Mutating a nanobody against a DUF2249 domain-containing protein

The target was a DUF2249 domain-containing protein from Oxalobacteraceae.

Target sequence: MRTSTPADDPLQWPATLLDVGGLEAPEPMVRILEALDTLPERGSLRVLIDREPHPLYRVLERYEFRHRTCPTGDGRYELLIWQVPLSSAA

Starting nanobody, numbered sequentially along the chain: QVQLQESGGGLVQPGGSLRLSCAASGRLSSNSTSSWFRQAPGKEREFVAVALGRRGITFYADSVQGRFTVSRDDAKNTVYLQMNSLKPEDTAVYYCAIEERDEGGDASTYWGQGTQVTVSA

Here is the predicted structure of the unmutated complex.
């Protein structure tokens, strides 16, 4: 049975903000991955970054993170990253 | 104060393999970040690979994806870089870097002195 509570909507989960704008490669990727390593269950990571981080997407897929990427209108990108809780796969 | 010592570099033919080791002088925390960088002559240092201790997340530069594997052995306080299918463009001095955070959240980054990898054409 599927729960219908807002807690199952990643857009409503608490988000940690990480601004990696202005950093030289590979620092944006390292900072994002460090934040994901400590991401709490039912938490999300909102990232501001200068370029769309195509290399990150294969890492996200490998570790079963989901994401949504949107341009911000000022030439930057905003990523929302979250993970399906591992306990639901029991 | 953590000191890092790389080893395992050397001369190898294209298509060959090498395993680099980075031994730490003290115990590494389980949540430390372990990275490998390399610097070829006349070029800036570039990222190669990173391993995060908590979830075991690894990430690689596009140029080495699928050929290199980073790993950790926490019992031996050692980080490894397995390098397969080596190419002449992989020739560089390879550096190990480890980032530790204290209880106050302050990060300290430790670097090794580097080990030379040469892939002959």
């Amino acid at each position: 049975m599927r729960t219908s509570t807002p807690a199952d909507d990643p857009l409503q989960w608490p988000a940690t903000l990480l601004d990696v704008g202005g950093l030289e490669a590979p620092e944006p990727m390292v900072r994002i991955l460090e934040a994901l390593d400590t991401l709490p269950e039912r938490g999300s990571l909102r990232v501001l970054i200068d370029r769309e981080p195509h290399p990150l997407y294969r890492v996200l897929e490998r570790y079963e993170f989901r994401h949504r990427t949107c341009p911000t209108g000022d030439g930057r990108y905003e990523l929302l990253i979250w993970q399906v809780p591992l306990s639901s796969a029991a | 104060q953590v000191q890092l010592q790389e080893s395992g570099g050397g001369l190898v033919q294209p298509g060959g393999s090498l395993r680099l080791s980075c031994a730490a002088s003290g115990r590494l925390s389980s949540n430390s970040t372990s990275s490998w960088f390399r610097q070829a002559p006349g070029k800036e240092r570039e990222f190669v690979a990173v391993a995060l201790g908590r979830r075991g997340i690894t990430f690689y530069a596009d140029s080495v994806q699928g050929r290199f594997t980073v790993s950790r052995d926490d019992a031996k306080n050692t980080v490894y870089l397995q390098m397969n299918s080596l190419k002449p463009e992989d020739t560089a001095v390879y550096y190990c870097a480890i980032e530790e955070r204290d209880e106050g959240g302050d990060a300290s980054t430790y670097w090794g002195q580097g080990t030379q990898v040469t892939v002959s054409a």

All structures and changes in binding came from computational prediction, and none was measured in the lab.

With Leu52Met in CDR2, the binder was predicted to bind the target much more tightly. Methionine lay against target Leu33, Glu34 and Asp37, as leucine had, while binder Ile57 gained contact with target Leu33. The flexible, unbranched side chain may have let the loop settle more closely onto this helix. This candidate became the baseline, the design on which further mutations were made.

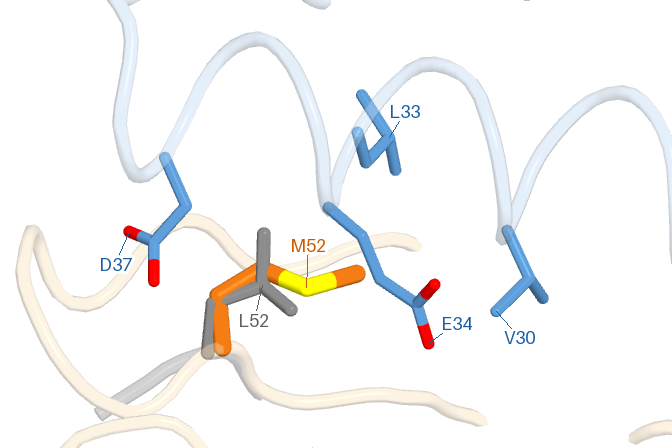
Leu52Met beside target Val30, Leu33, Glu34 and Asp37, with the old side chain gray, the new one orange and target residues blue. Only one of the repeated predictions is pictured each time, with dashes for its possible hydrogen bonds; the description keeps to bonds found in a majority of the models.

Introduced into the baseline, Gly56Asp in CDR2 produced a predicted loss in binding. The backbone hydrogen bond to target Tyr63 survived, but the aspartate side chain found no partner. Binder Arg55 gained contact with target Phe65, while Ile57 lost target Leu33. Glycine allows backbone angles that other residues resist, so the replacement may have strained the loop. The baseline stayed.

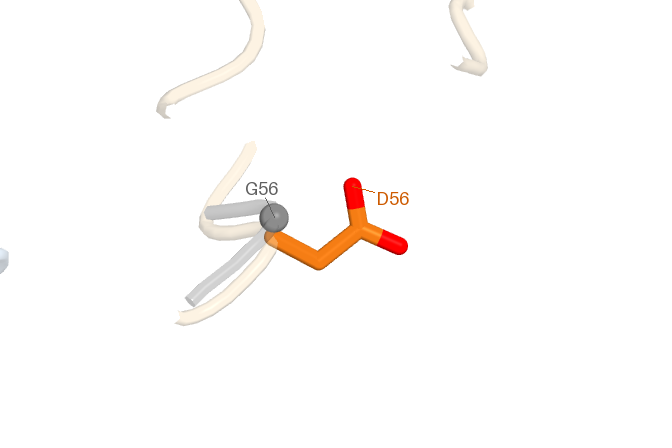
Gly56Asp, with no target residue close enough to be drawn.

Together, Asn31Gln in CDR1 and Gly53Met, Arg54Gly and Ile57Val in CDR2 greatly weakened predicted binding and were discarded. The binder shifted on the target. Positions 53 and 54 kept their backbone hydrogen bonds to target Asp37, and position 31 remained peripheral, but valine lost isoleucine's hold on target Leu33, Tyr63 and Phe65. That hydrophobic loss plausibly mattered, although the four effects could not be separated.

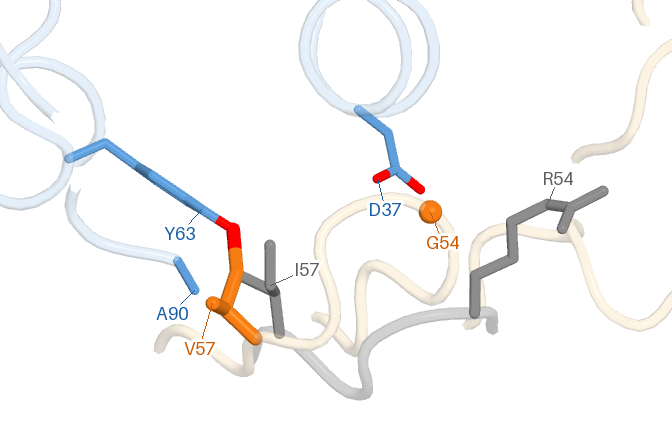
Ile57Val and Arg54Gly with target Asp37, Tyr63 and Ala90, the old binder laid onto the new pose.

Following Arg55Asn in CDR2, predicted affinity decreased relative to the baseline, which was kept. Arginine had hydrogen-bonded to the backbone of target Leu36, Asp37 and Leu39 and to target Gln83. Asparagine merely rested against Asp37, and the binder moved. It was probably too short to replace a guanidinium group, which can donate hydrogen bonds in several directions at the end of a helix.

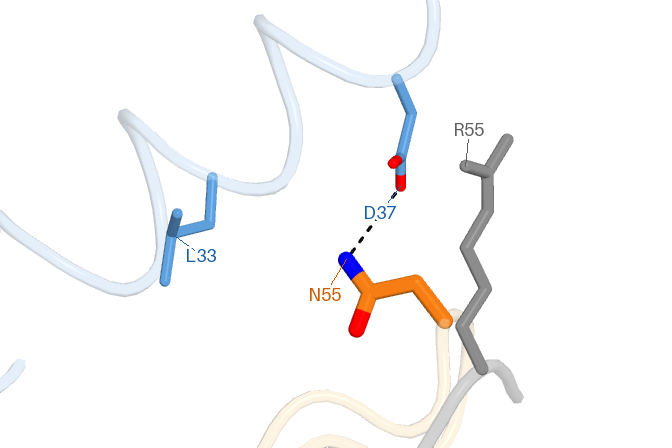
Arg55Asn with target Leu33 and Asp37, the old binder laid onto the new pose.

With Gly56Ile, the binder was predicted to bind much less tightly, and the mutation was dropped. Glycine had bonded through its backbone to target Tyr63, but the candidate could not be placed reliably on the target. Beta-branched isoleucine has a restricted backbone, so the result fitted the idea that this turn needed glycine's freedom.

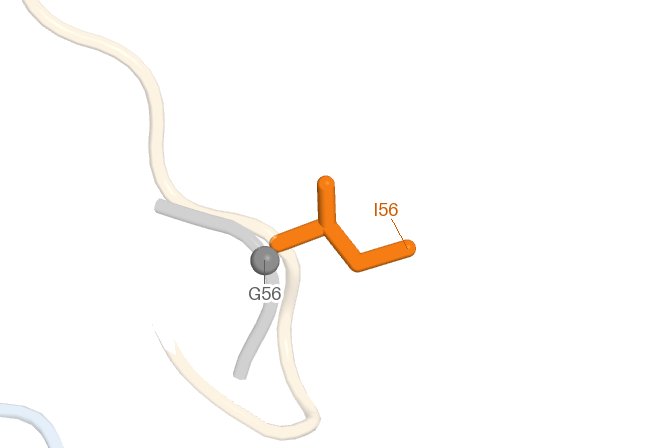
Gly56Ile, with no target residue near enough to appear.

Introduced into the baseline, Thr33Arg in CDR1 produced essentially no net change in predicted binding. Threonine had hydrogen-bonded to target Glu34, whereas arginine formed salt bridges with target Glu27 and Glu34 and touched Val30. Meanwhile, binder Phe59 lost contact with target Pro55. The new charge pairs may have been offset by that loss or by the cost of immobilizing a long side chain. Threonine was retained.

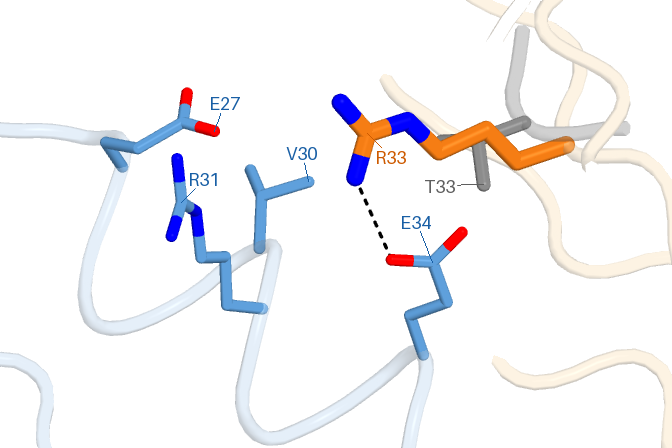
Thr33Arg with target Glu27, Val30, Arg31 and Glu34.

Combining Met52Asp, Ile57Leu and Phe59Glu in CDR2 with Glu99Arg in CDR3 sharply weakened predicted binding. No trustworthy complex emerged, and the baseline stood. Met52 had lain beside target Leu33, Glu34 and Asp37, and Phe59 against target Met29, Leu33, Pro55 and Val59. Carboxylates would be expected to suit neither setting, but the result could not establish the effect of any single mutation.

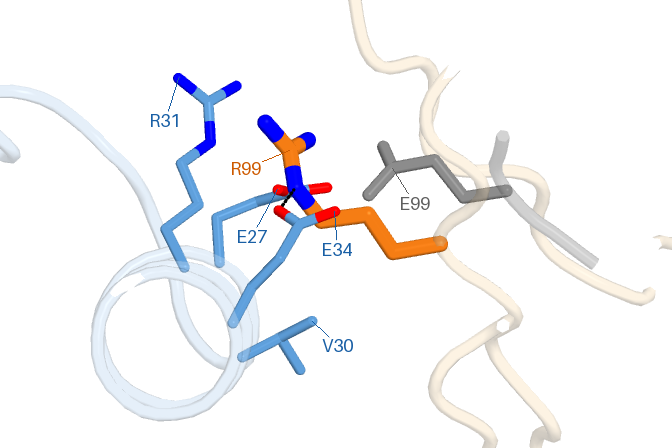
Glu99Arg with target Glu27, Val30, Arg31 and Glu34.

Following Arg55Phe, predicted affinity fell far below that of the baseline, which remained in place. The model found no dependable binding arrangement. A phenyl ring cannot donate the hydrogen bonds that arginine had made to the target backbone and Gln83, so bulk alone seemed to be no substitute.

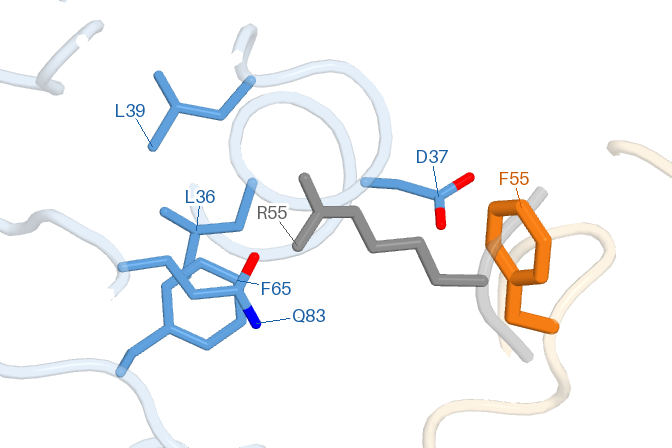
Arg55Phe with target Leu36, Asp37, Leu39, Phe65 and Gln83.

With Thr33Ser, Met52Trp, Arg55Lys and Gly56Arg, the binder was expected to bind far less tightly, and the set was rejected. Its position on the target was too uncertain to assign contacts. Tryptophan may have crowded the target helix, lysine offered fewer hydrogen-bonding options than arginine, and the loop again lost Gly56. Any of these could have contributed.

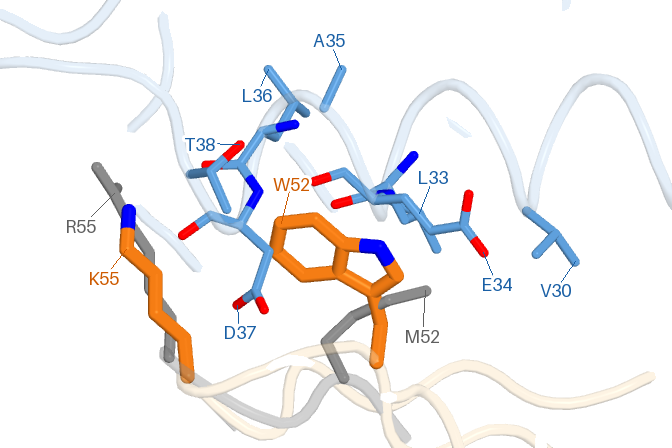
Met52Trp and Arg55Lys along target Val30 and Leu33 to Thr38, the variant laid onto the earlier design's pose.

Introduced into the baseline, Thr58Ile in CDR2 produced a predicted loss in binding and was not kept. The backbone hydrogen bond to target Tyr63 persisted, and the contacts offered no clear explanation. Threonine's hydroxyl had also bonded to Tyr63 in the starting design, though not in this baseline, and isoleucine removed that option.

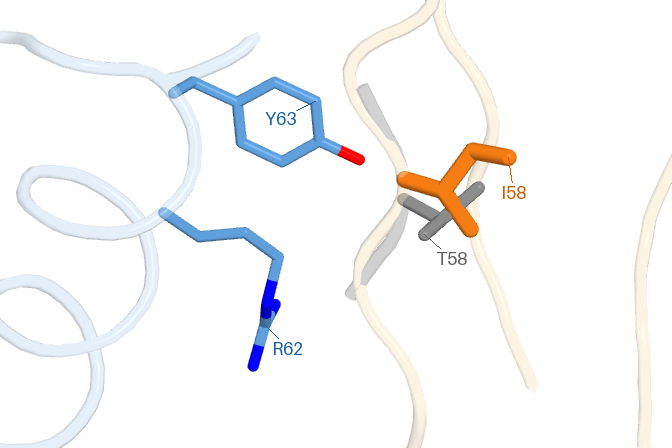
Thr58Ile with target Arg62 and Tyr63.

As a group, Asn31Val, Gly53Asn, Ile57Phe and the CDR3 mutation Arg101Gly weakened predicted binding, leaving the baseline unchanged. Phenylalanine kept isoleucine's contacts and also reached target Leu36 and Asp37. However, position 53 lost its backbone hydrogen bond to target Asp37, position 101 lost its salt bridge to target Glu34, and binder Thr33 no longer bonded to Glu34. These polar losses may have outweighed the broader packing.

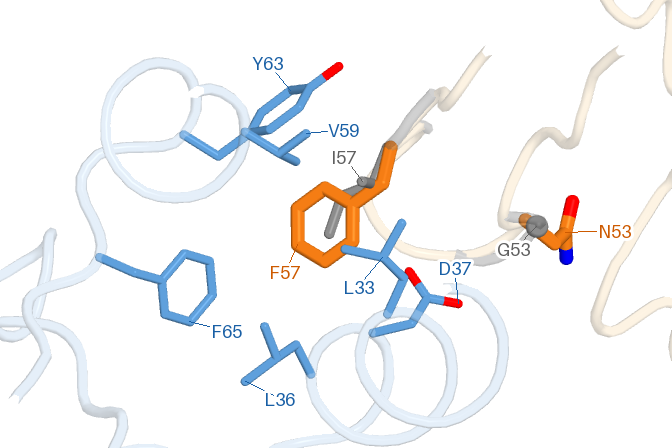
Ile57Phe and Gly53Asn with target Leu33, Leu36, Asp37, Val59, Tyr63 and Phe65.

Following Ile57Ala, predicted affinity decreased, so isoleucine stayed. Alanine gave up the contacts with target Leu33, Tyr63 and Phe65 and only grazed Asp37. The binder shifted, and its Arg54 and Arg55 lost their backbone hydrogen bonds to target Asp37. Filling this hydrophobic patch therefore seemed to help hold the rest of CDR2 in place.

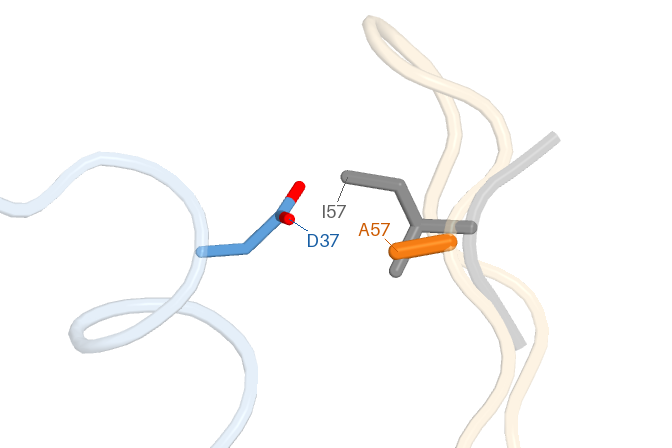
Ile57Ala with target Asp37, the old binder laid onto the new pose.

With Glu99Arg alone, the binder was predicted to bind more tightly. Glutamate had sat near the like charges of target Glu27 and Glu34, and arginine formed salt bridges with both. Replacing repulsion with attraction probably outweighed the nearby positive charge of target Arg31. This candidate became the baseline, showing how a helpful mutation can go unnoticed in a combination such as the earlier one.

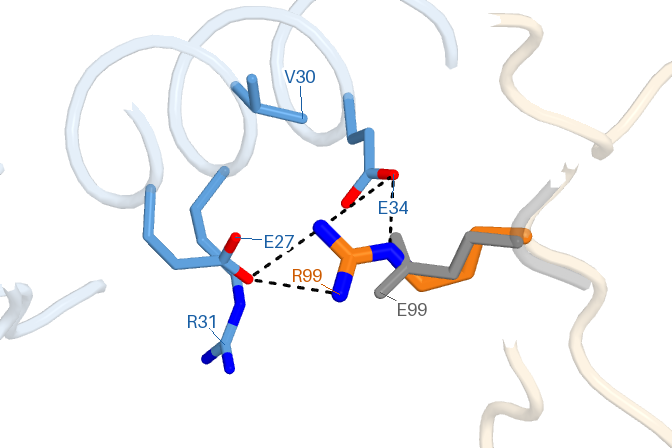
Glu99Arg among target Glu27, Val30, Arg31 and Glu34.

Introduced together, Met52Thr and Gly53Ala in CDR2 and Ala107Met and Thr109Tyr in CDR3 produced a predicted gain in binding. Threonine kept contact with target Leu33 and added a hydrogen bond to Asp37, which binder Ala53 also bonded through its backbone. Tyrosine reached target Glu27, previously untouched by position 109, and hydrogen-bonded to it, while Met107 only brushed target Glu34. Binder Arg99 lost its salt bridge to Glu27 but settled against target Arg31 and Glu34. The added hydrogen bonds offered a plausible explanation, though no single mutation could be credited. All four entered the baseline.

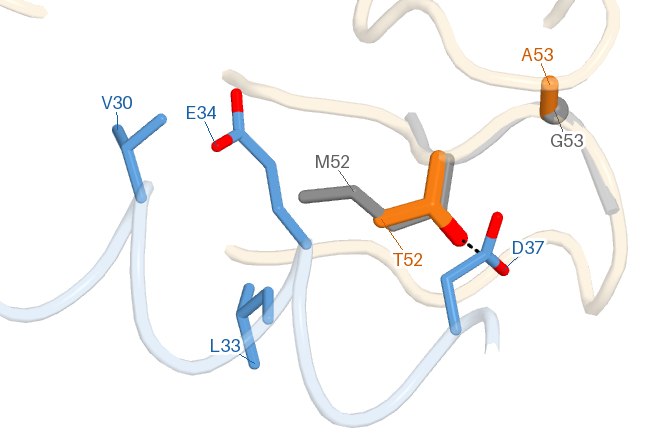
Met52Thr and Gly53Ala with target Val30, Leu33, Glu34 and Asp37.

Arg99His weakened predicted binding and was set aside. Histidine made only glancing contact with target Val30 and Glu34, losing the salt bridge to Glu34, and binder Tyr109 no longer lay against target Glu27. Shorter and mostly uncharged at neutral pH, histidine was probably a poor partner for this acidic patch.

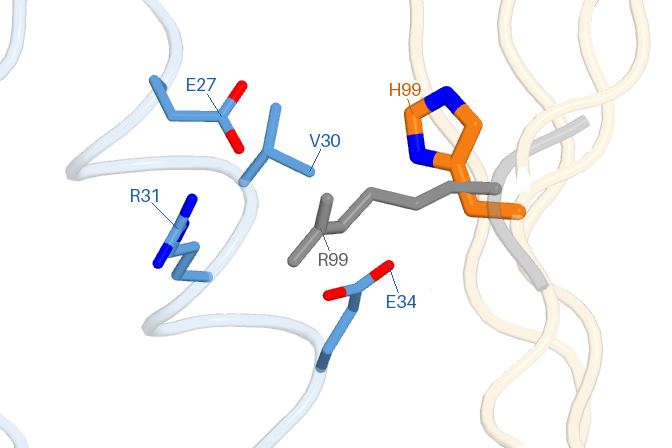
Arg99His with target Glu27, Val30, Arg31 and Glu34.

Following Arg99Gly, predicted affinity decreased, and the baseline was kept. Glycine made no lasting target contact, and the hydrogen bonds from binder Thr33 to target Glu34 and from binder Tyr109 to target Glu27 disappeared. A new salt bridge between binder Arg101 and Glu27 evidently did not compensate. Arginine thus seemed to contribute more than the mere absence of glutamate's repulsion.

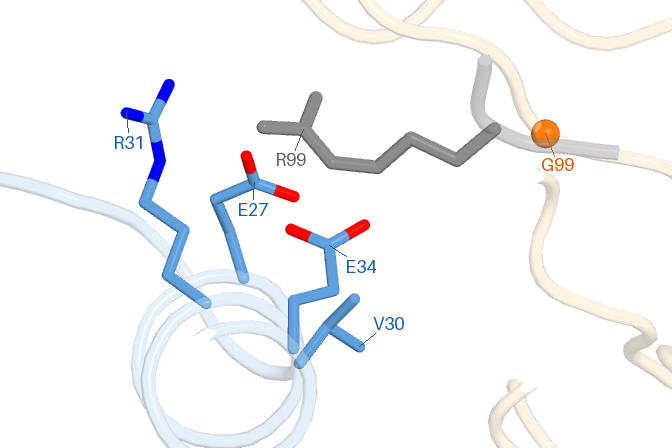
Arg99Gly with target Glu27, Val30, Arg31 and Glu34.

With Ile57Ala, Phe59Val, Arg99Gln and Tyr109Ile, the binder was predicted to bind much less tightly, and the candidate was discarded. The binder shifted, with Ala57 losing its hydrophobic contacts and Val59 leaving target Met29 and Pro55 for Arg58, Arg62 and Tyr63. Gln99 bonded to the backbone of target Val30 instead of pairing with Glu34, and Ile109 lacked tyrosine's hydrogen bond to target Glu27. Only Ile57Ala had been tried alone, and the other losses may have compounded its effect.

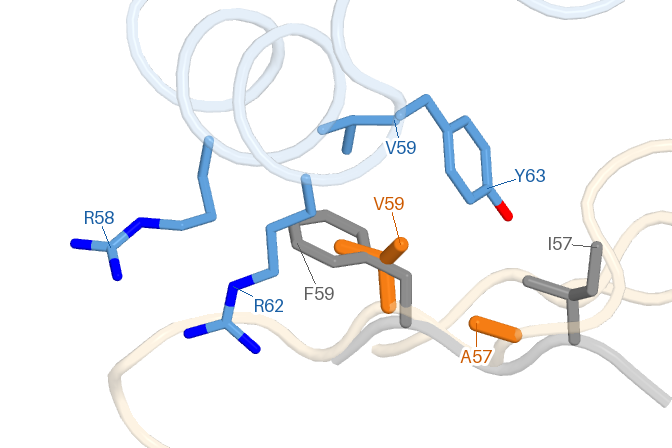
Phe59Val and Ile57Ala with target Arg58, Val59, Arg62 and Tyr63, the old binder laid onto the new pose.

The best design carried Leu52Thr, Gly53Ala, Glu99Arg, Ala107Met and Thr109Tyr. It was predicted to bind far better than the starting nanobody, with a confidently modelled interface.

Final sequence: QVQLQESGGGLVQPGGSLRLSCAASGRLSSNSTSSWFRQAPGKEREFVAVATARRGITFYADSVQGRFTVSRDDAKNTVYLQMNSLKPEDTAVYYCAIRERDEGGDMSYYWGQGTQVTVSA

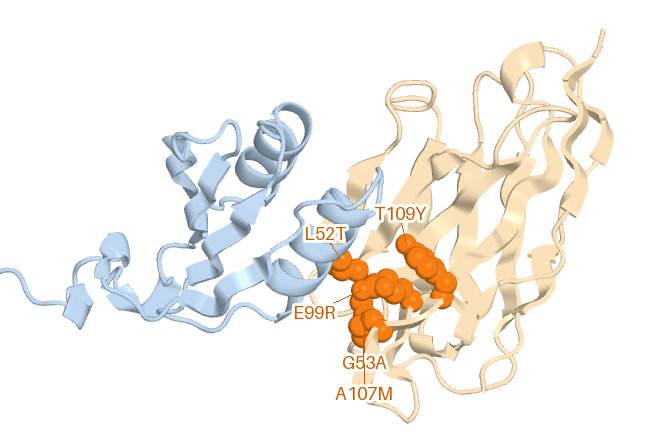
The final complex, with the target pale blue, the binder pale orange and side chains that differ from the start as orange spheres.

For this target, the predictions favored an interface anchored by CDR2. Binder position 55 called for arginine, bonding to the target backbone at Leu36, Asp37 and Leu39 and to Gln83, and position 56 did best as glycine. Position 57 suited a sizeable hydrophobe such as isoleucine against target Leu33, Leu36, Tyr63 and Phe65. Binder Phe59, never changed alone, covered target Met29, Pro55 and Val59, and binder Thr58 hydrogen-bonded to target Tyr63. Position 52 accepted methionine or, alongside other mutations, a threonine that bonded to target Asp37.

Facing target Glu27 and Glu34, the predictions favored arginine at binder position 99, accompanied in the best design by hydrogen bonds from Thr33 and Tyr109, while arginine at position 33 brought no net benefit. They argued against an acidic, small or weakly basic residue at 99, a shorter or nonpolar replacement for Arg55, a side chain at 56, alanine at 57 and isoleucine at 58.